Q: A tryptophan sits among glutamates and lysines in one helix of our target, a bacterial AlpA family transcriptional regulator. The binder is a nanobody.

The target sequence is: MADQAPTEERADDAPEKDEEEQRSTIYMLWPEVMRESTLSKTVIQRLMKRGKFPLPVQLSPNRVAWVRSEFEEWDEAKKRERALEVEAA

The starting nanobody is: QVQLVESGGGLVQAGGSLRLSCAASGRASGIQLTGWFRQAQGKEREFVATINRIDGSTYYTNSVKGRFTISRDDATNTVYLQMNSLKPEDTAIYYCAARLFDLDSGGLRPSDYSYWGQGTQVTVSS

What kind of evidence do we have?

A: Nothing here is measured: the structures and all outcomes are computational predictions from a model. Residues are numbered sequentially along each chain, not by an antibody scheme.

Q: What happens with F101L, S105Y and S114Y, all in the nanobody's CDR3?

A: This mutant scores below the starting design, which remains the baseline. The model cannot place either one reliably on the target, so contacts offer no explanation.

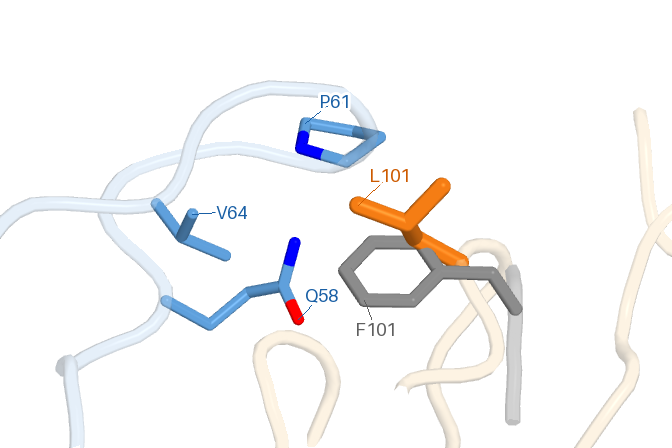
F101L near target Q58, P61 and V64, with the old binder laid onto the new pose, the old side chain gray, the new one orange and target residues blue. In every panel, a dashed line is a polar contact in that particular model; a bond that most other predictions lack is treated as absent in the text.

Q: And F101Y, D102E and D104W in the same loop?

A: The mutant is less likely to bind, by the model. It keeps an acid at 102 and adds aromatic bulk, but its placement is still uncertain, and the effects cannot be separated.

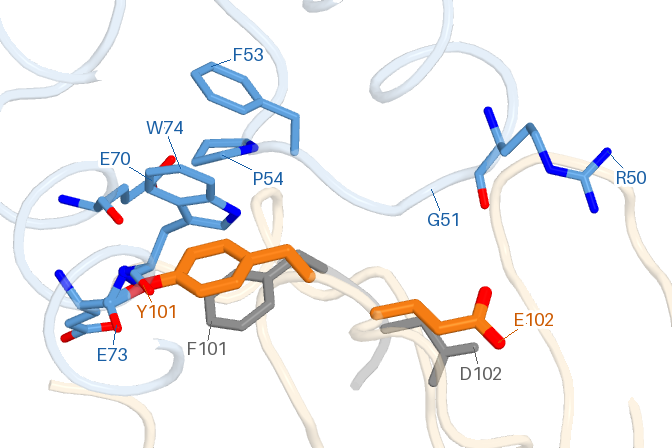
F101Y and D102E with target residues including G51, F53, P54 and W74.

Q: What about T34S in CDR1, I54V in CDR2 and D102V in CDR3?

A: Together they are predicted to bind far better, and all three enter the baseline. A credible complex now appears. The binder's V54 rests against target R50, and the backbone of V102 hydrogen-bonds to that of target G51, while S34 makes no consistent contact. Losing the acid at 102 may help CDR3 settle against this target loop, though this mutant alone cannot assign the credit.

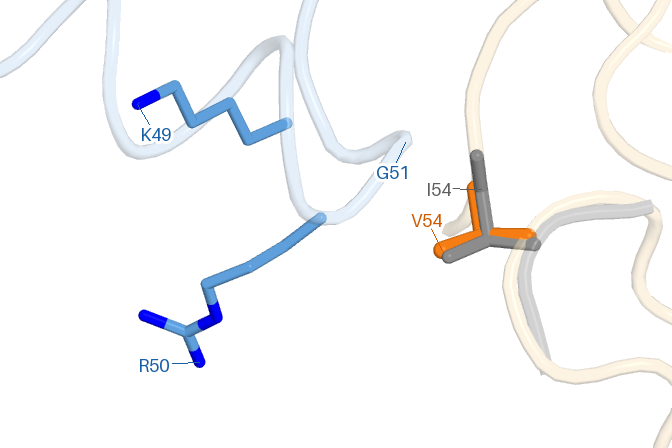
I54V beside target K49, R50 and G51.

Q: How do V54L in CDR2, with S105A and R109Y in CDR3, compare?

A: They score far below the baseline. Leucine still lies against target R50, and alanine grazes target E81 as serine did. Tyrosine loses the arginine's faint touch on target L84. Such small contact changes do not explain so large a drop.

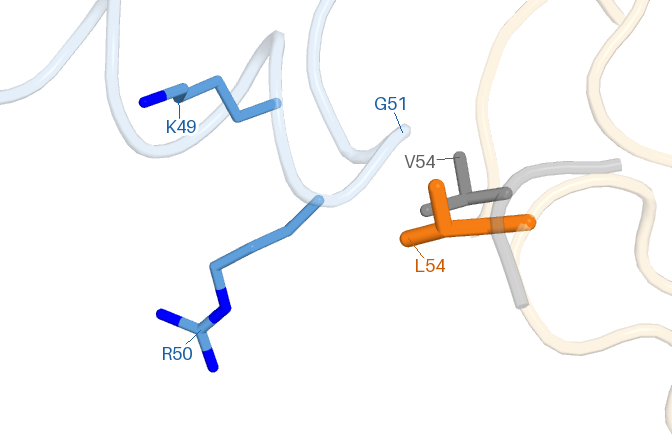
V54L beside target K49, R50 and G51.

Q: What do F101I, V102S and L103V do to CDR3?

A: They are expected to reduce affinity sharply. In the baseline, the binder's F101 nestles among target K52, F53, P54, E73, W74 and A77, V102 bonds to G51, and L103 leans on A77. The mutant has no dependable placement. Shrinking this hydrophobic stretch plausibly removes an anchor, but no one replacement can be blamed.

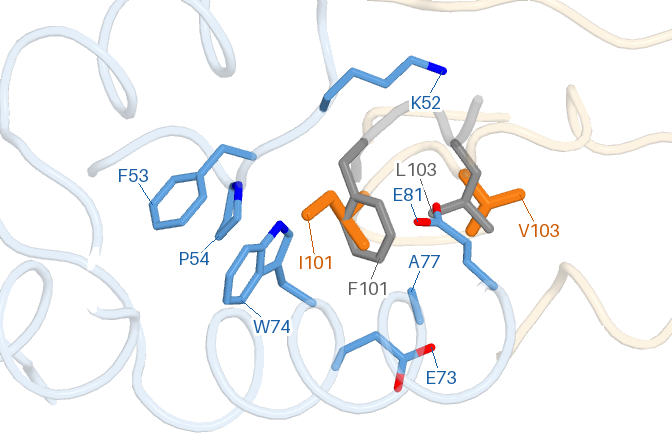
F101I and L103V with target residues including F53, P54, W74 and A77.

Q: And S105G alone, in CDR3?

A: It scores about level with the baseline and is not kept. Serine only brushes target E81, and glycine has no regular contact, so this side chain seems to contribute little.

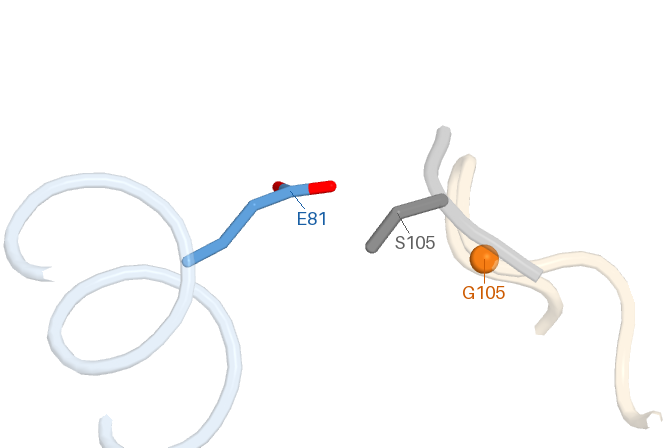
S105G near target E81.

Q: What does a positive charge in CDR1 do, with S29K?

A: Predicted affinity is essentially unchanged, and serine stays. Both residues just skim target L55, and the lysine finds no acidic partner.

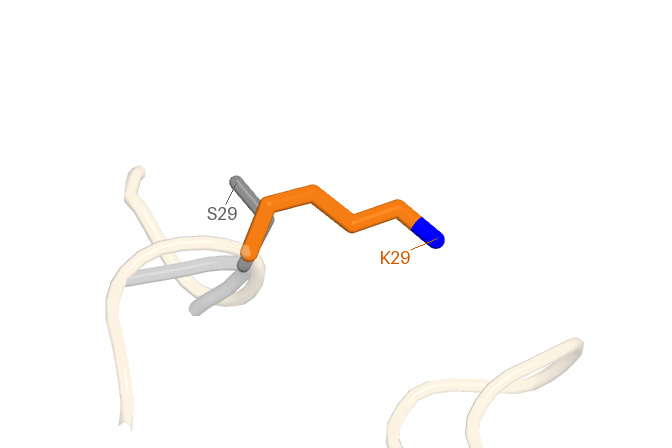
S29K, with no target residue close enough to be drawn.

Q: What about R99A in CDR3?

A: This mutant is expected to be a stronger binder and becomes the baseline. The arginine sits close to target R80, positive beside positive. Alanine makes no steady contact itself, so the gain probably comes from relieving repulsion. The binder's Q32 also gains a hydrogen bond to the backbone of target F53.

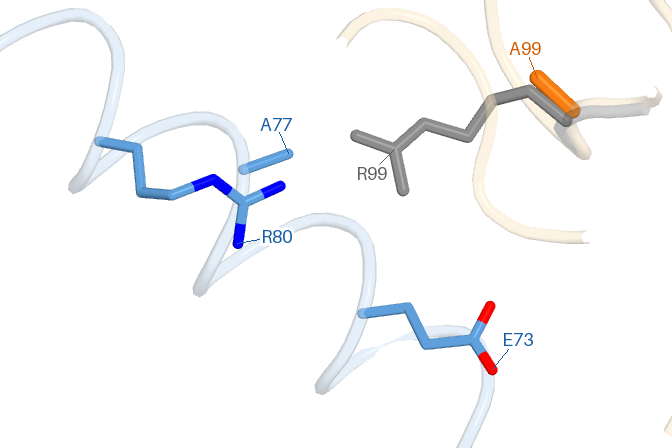
R99A with target E73, A77 and R80.

Q: How does the charge reversal R27E in CDR1 fare?

A: It is far less likely to bind, by the model. The binder's R27 forms a salt bridge with target E70, lies against it, and hydrogen-bonds to the backbone of target L55. With glutamate, the model loses confidence in the complex. An acid would repel E70 and could not donate that hydrogen bond.

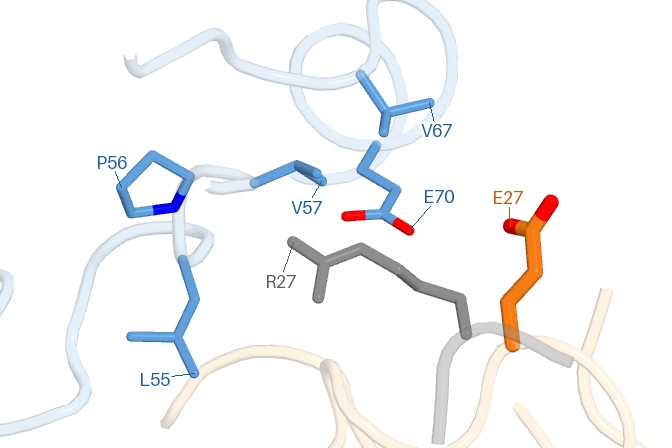
R27E with target L55, P56, V57, V67 and E70.

Q: And D104G in CDR3?

A: It is expected to enhance affinity, and it joins the baseline. The aspartate has a salt bridge with target K52 but also sits near the negative E81. Glycine gives up both the attraction and the repulsion while keeping the backbone hydrogen bond to E81, and the binder's L103 gains contact with target K78. The salt bridge may not be worth the nearby like charge, or glycine's flexibility may let the loop fit more closely.

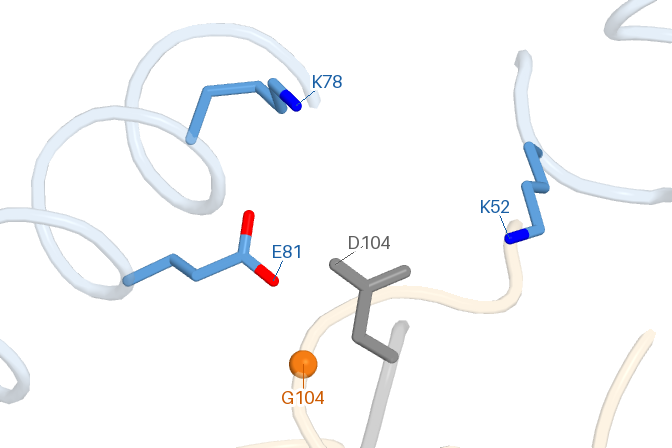
D104G with target K52, K78 and E81.

Q: What does V102W do in CDR3?

A: The mutant is predicted to bind worse. Valine touches target G51, whereas tryptophan spreads over R50, G51 and K52, retaining the backbone bond to G51. However, the binder's G104 loses its hydrogen bond to target E81. The large ring may shift the loop, so broader contact here comes at a cost nearby.

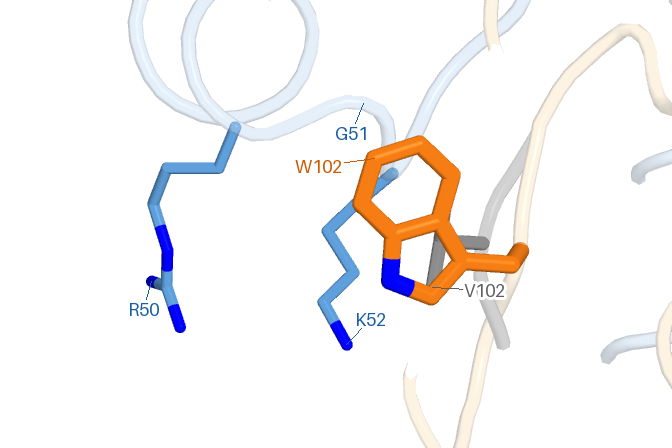
V102W against target R50, G51 and K52.

Q: What about Q32I in CDR1, with F101L and S114Y in CDR3?

A: The combination scores far below the baseline. The binder's Q32 lies against target G51 and L55 and hydrogen-bonds to the F53 backbone, F101 fills the patch around P54 and W74, and S114 grazes E73. The mutant cannot be positioned with confidence. Isoleucine has no side-chain hydrogen-bonding group and leucine has no ring, so either could matter, and S114Y is not ruled out.

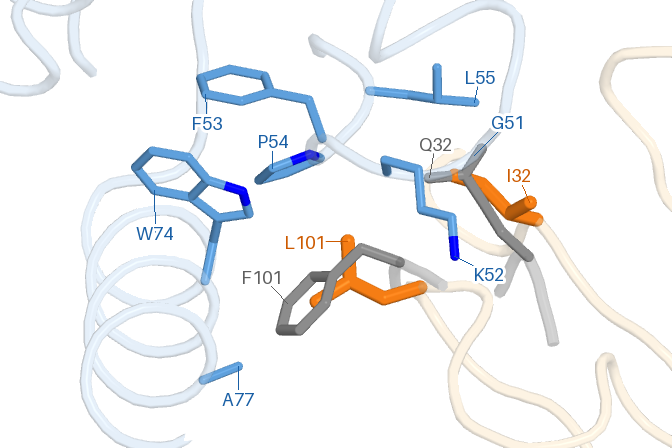
F101L and Q32I with target residues including G51, F53, L55 and W74.

Q: Back in CDR1, how does R27L compare?

A: It is expected to be a weaker binder. Arginine's salt bridge with target E70, hydrogen bond to L55 and contact with V57 give way to leucine resting on V67. Elsewhere, the binder's F101 picks up target K52 and L103 picks up E81, without making up the loss. The drop is smaller than with glutamate, which suggests that losing arginine's polar bonds hurts and reversing its charge hurts more.

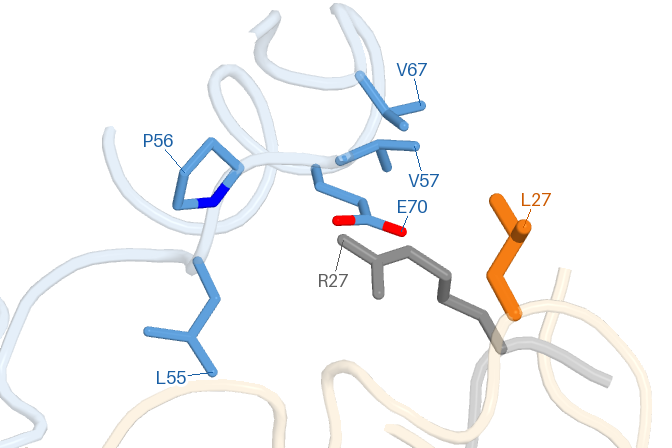
R27L with target L55, P56, V57, V67 and E70.

Q: And P110E, further along CDR3?

A: The mutant is about as likely to bind as the baseline, by the model, so proline stays. Neither residue has a lasting contact with the target, which may be why the new charge goes unnoticed.

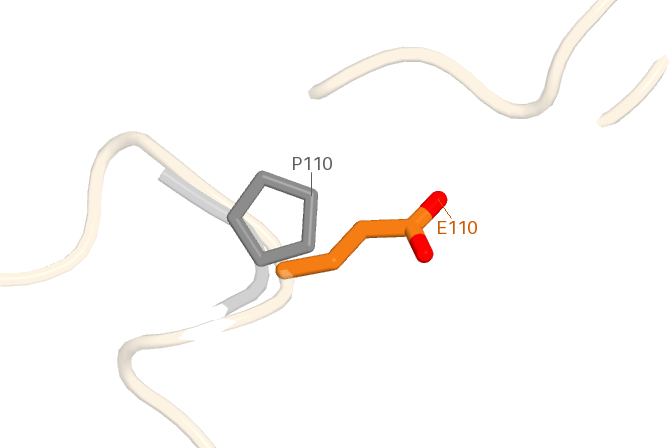
P110E, with no target residue near enough to be drawn.

Q: What does L103F do in CDR3?

A: It is expected to reduce affinity. Leucine sits against target A77 and K78, and phenylalanine extends this to W74 and E81. The contacts show no clear cause for the decline, though a rigid ring may fit this helix face less comfortably than leucine.

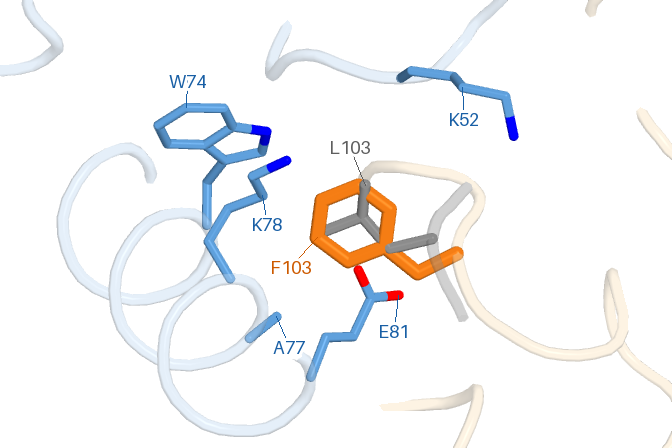
L103F with target K52, W74, A77, K78 and E81.

Q: How about L100Y in the same loop?

A: It is predicted to bind about equally well and is not carried forward. Both side chains lie against target E70, and the hydroxyl adds no hydrogen bond. The binder's L103 trades target A77 for K52, with no evident net effect.

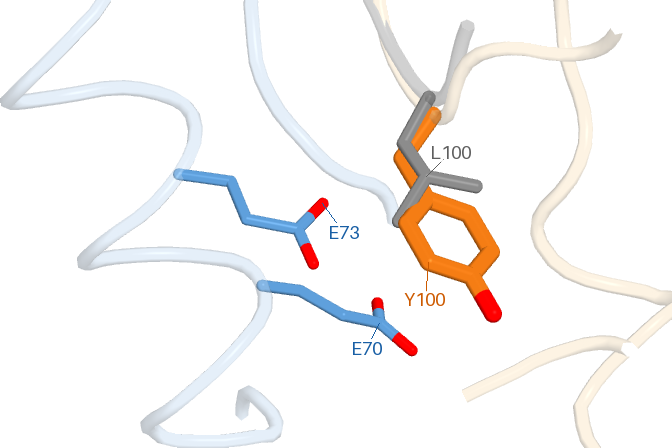
L100Y beside target E70 and E73.

Q: And next door, F101N?

A: This mutant is predicted to bind far worse. Phenylalanine touches target F53, P54, E73, W74 and A77, while asparagine reaches only P54 and W74. The binder's V102 gains a backbone hydrogen bond to target K52, and L103 gains contact with E81, but these do not compensate. Because this replacement stands alone, it shows that position 101 matters, probably because a small polar amide cannot fill a largely hydrophobic hollow.

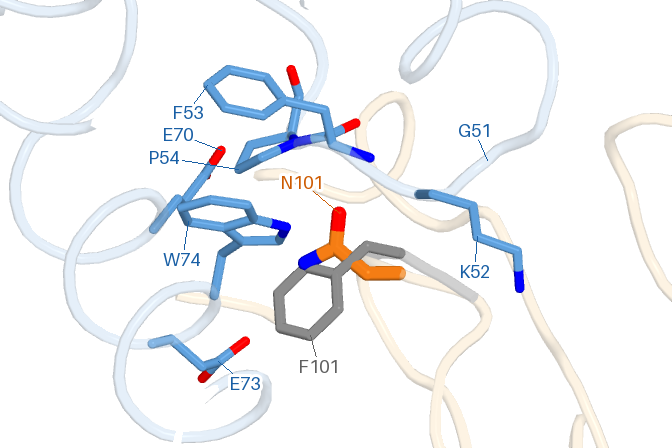
F101N with target residues including F53, P54, E73 and W74.

Q: What happens when V102D restores the starting residue there in CDR3?

A: The mutant is expected to be a much weaker binder. Valine rests on target G51 and bonds to it backbone to backbone, but with aspartate no reliable complex remains. A charge may be costly to bury against that target loop. This suggests that D102V supplies much of the earlier gain from the triple replacement, although T34S and I54V are never tested alone.

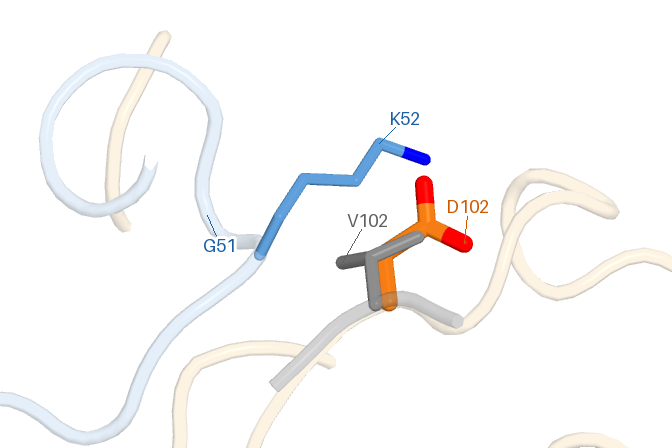
V102D beside target G51 and K52.

Q: What about S111D in CDR3?

A: It scores much the same as the baseline and is not adopted. Serine has no steady target contact, and aspartate only brushes R80, without forming a salt bridge. The binder's L103 also gains contact with target E81, to no clear benefit.

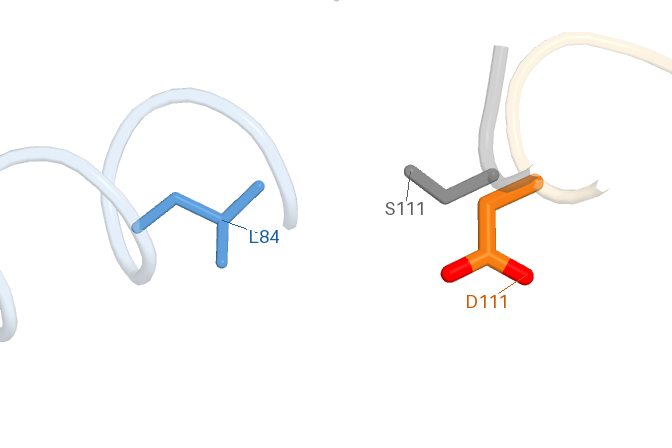
S111D near target L84.

Q: Which design is best overall?

A: The one carrying T34S, I54V, R99A, D102V and D104G. It is predicted to bind far better than the start, and the model is confident of its interface.

Its sequence is: QVQLVESGGGLVQAGGSLRLSCAASGRASGIQLSGWFRQAQGKEREFVATINRVDGSTYYTNSVKGRFTISRDDATNTVYLQMNSLKPEDTAIYYCAAALFVLGSGGLRPSDYSYWGQGTQVTVSS

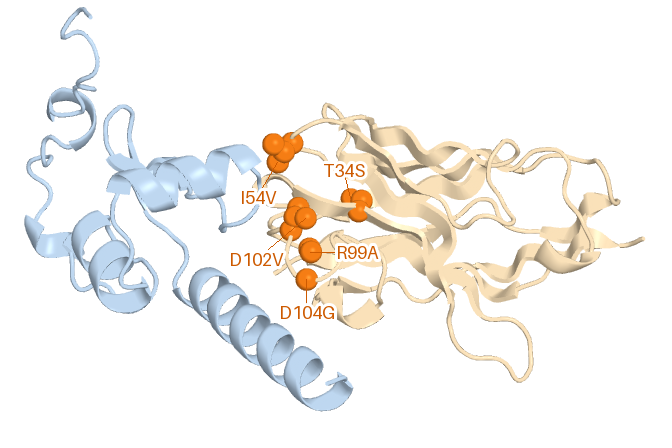
The whole final complex, with the target pale blue, the binder pale orange and the side chains that differ from the start as orange spheres.

Q: So what does this target want from a binder?

A: The predictions favor a hydrophobic CDR3 anchor surrounded by well-placed polar bonds. At the center, the binder's F101 sets an aromatic ring against target F53, P54, W74 and A77. Beside it, position 102 does best with a compact, nonpolar valine, its backbone bonded to target G51. Leucine suits 103, against target A77 and K78, and glycine suits 104, with its backbone bonded to E81.

In CDR1, the model favors arginine at 27, reaching target E70 and the L55 backbone. The binder's Q32 bonds to the target F53 backbone, V54 rests on R50 and Y115 hydrogen-bonds to E73, though their individual contributions are not isolated. Position 100 accepts leucine or tyrosine against target E70, and binder positions 29, 105, 110 and 111 tolerate the single replacements tried.

The predictions disfavor like charges facing each other: arginine at 99 near target R80, glutamate at 27 near E70, and aspartate at 104 near E81. They also argue against an acid at 102, a small polar residue at 101, and large rings at 102 or 103, even when those rings touch more of the target.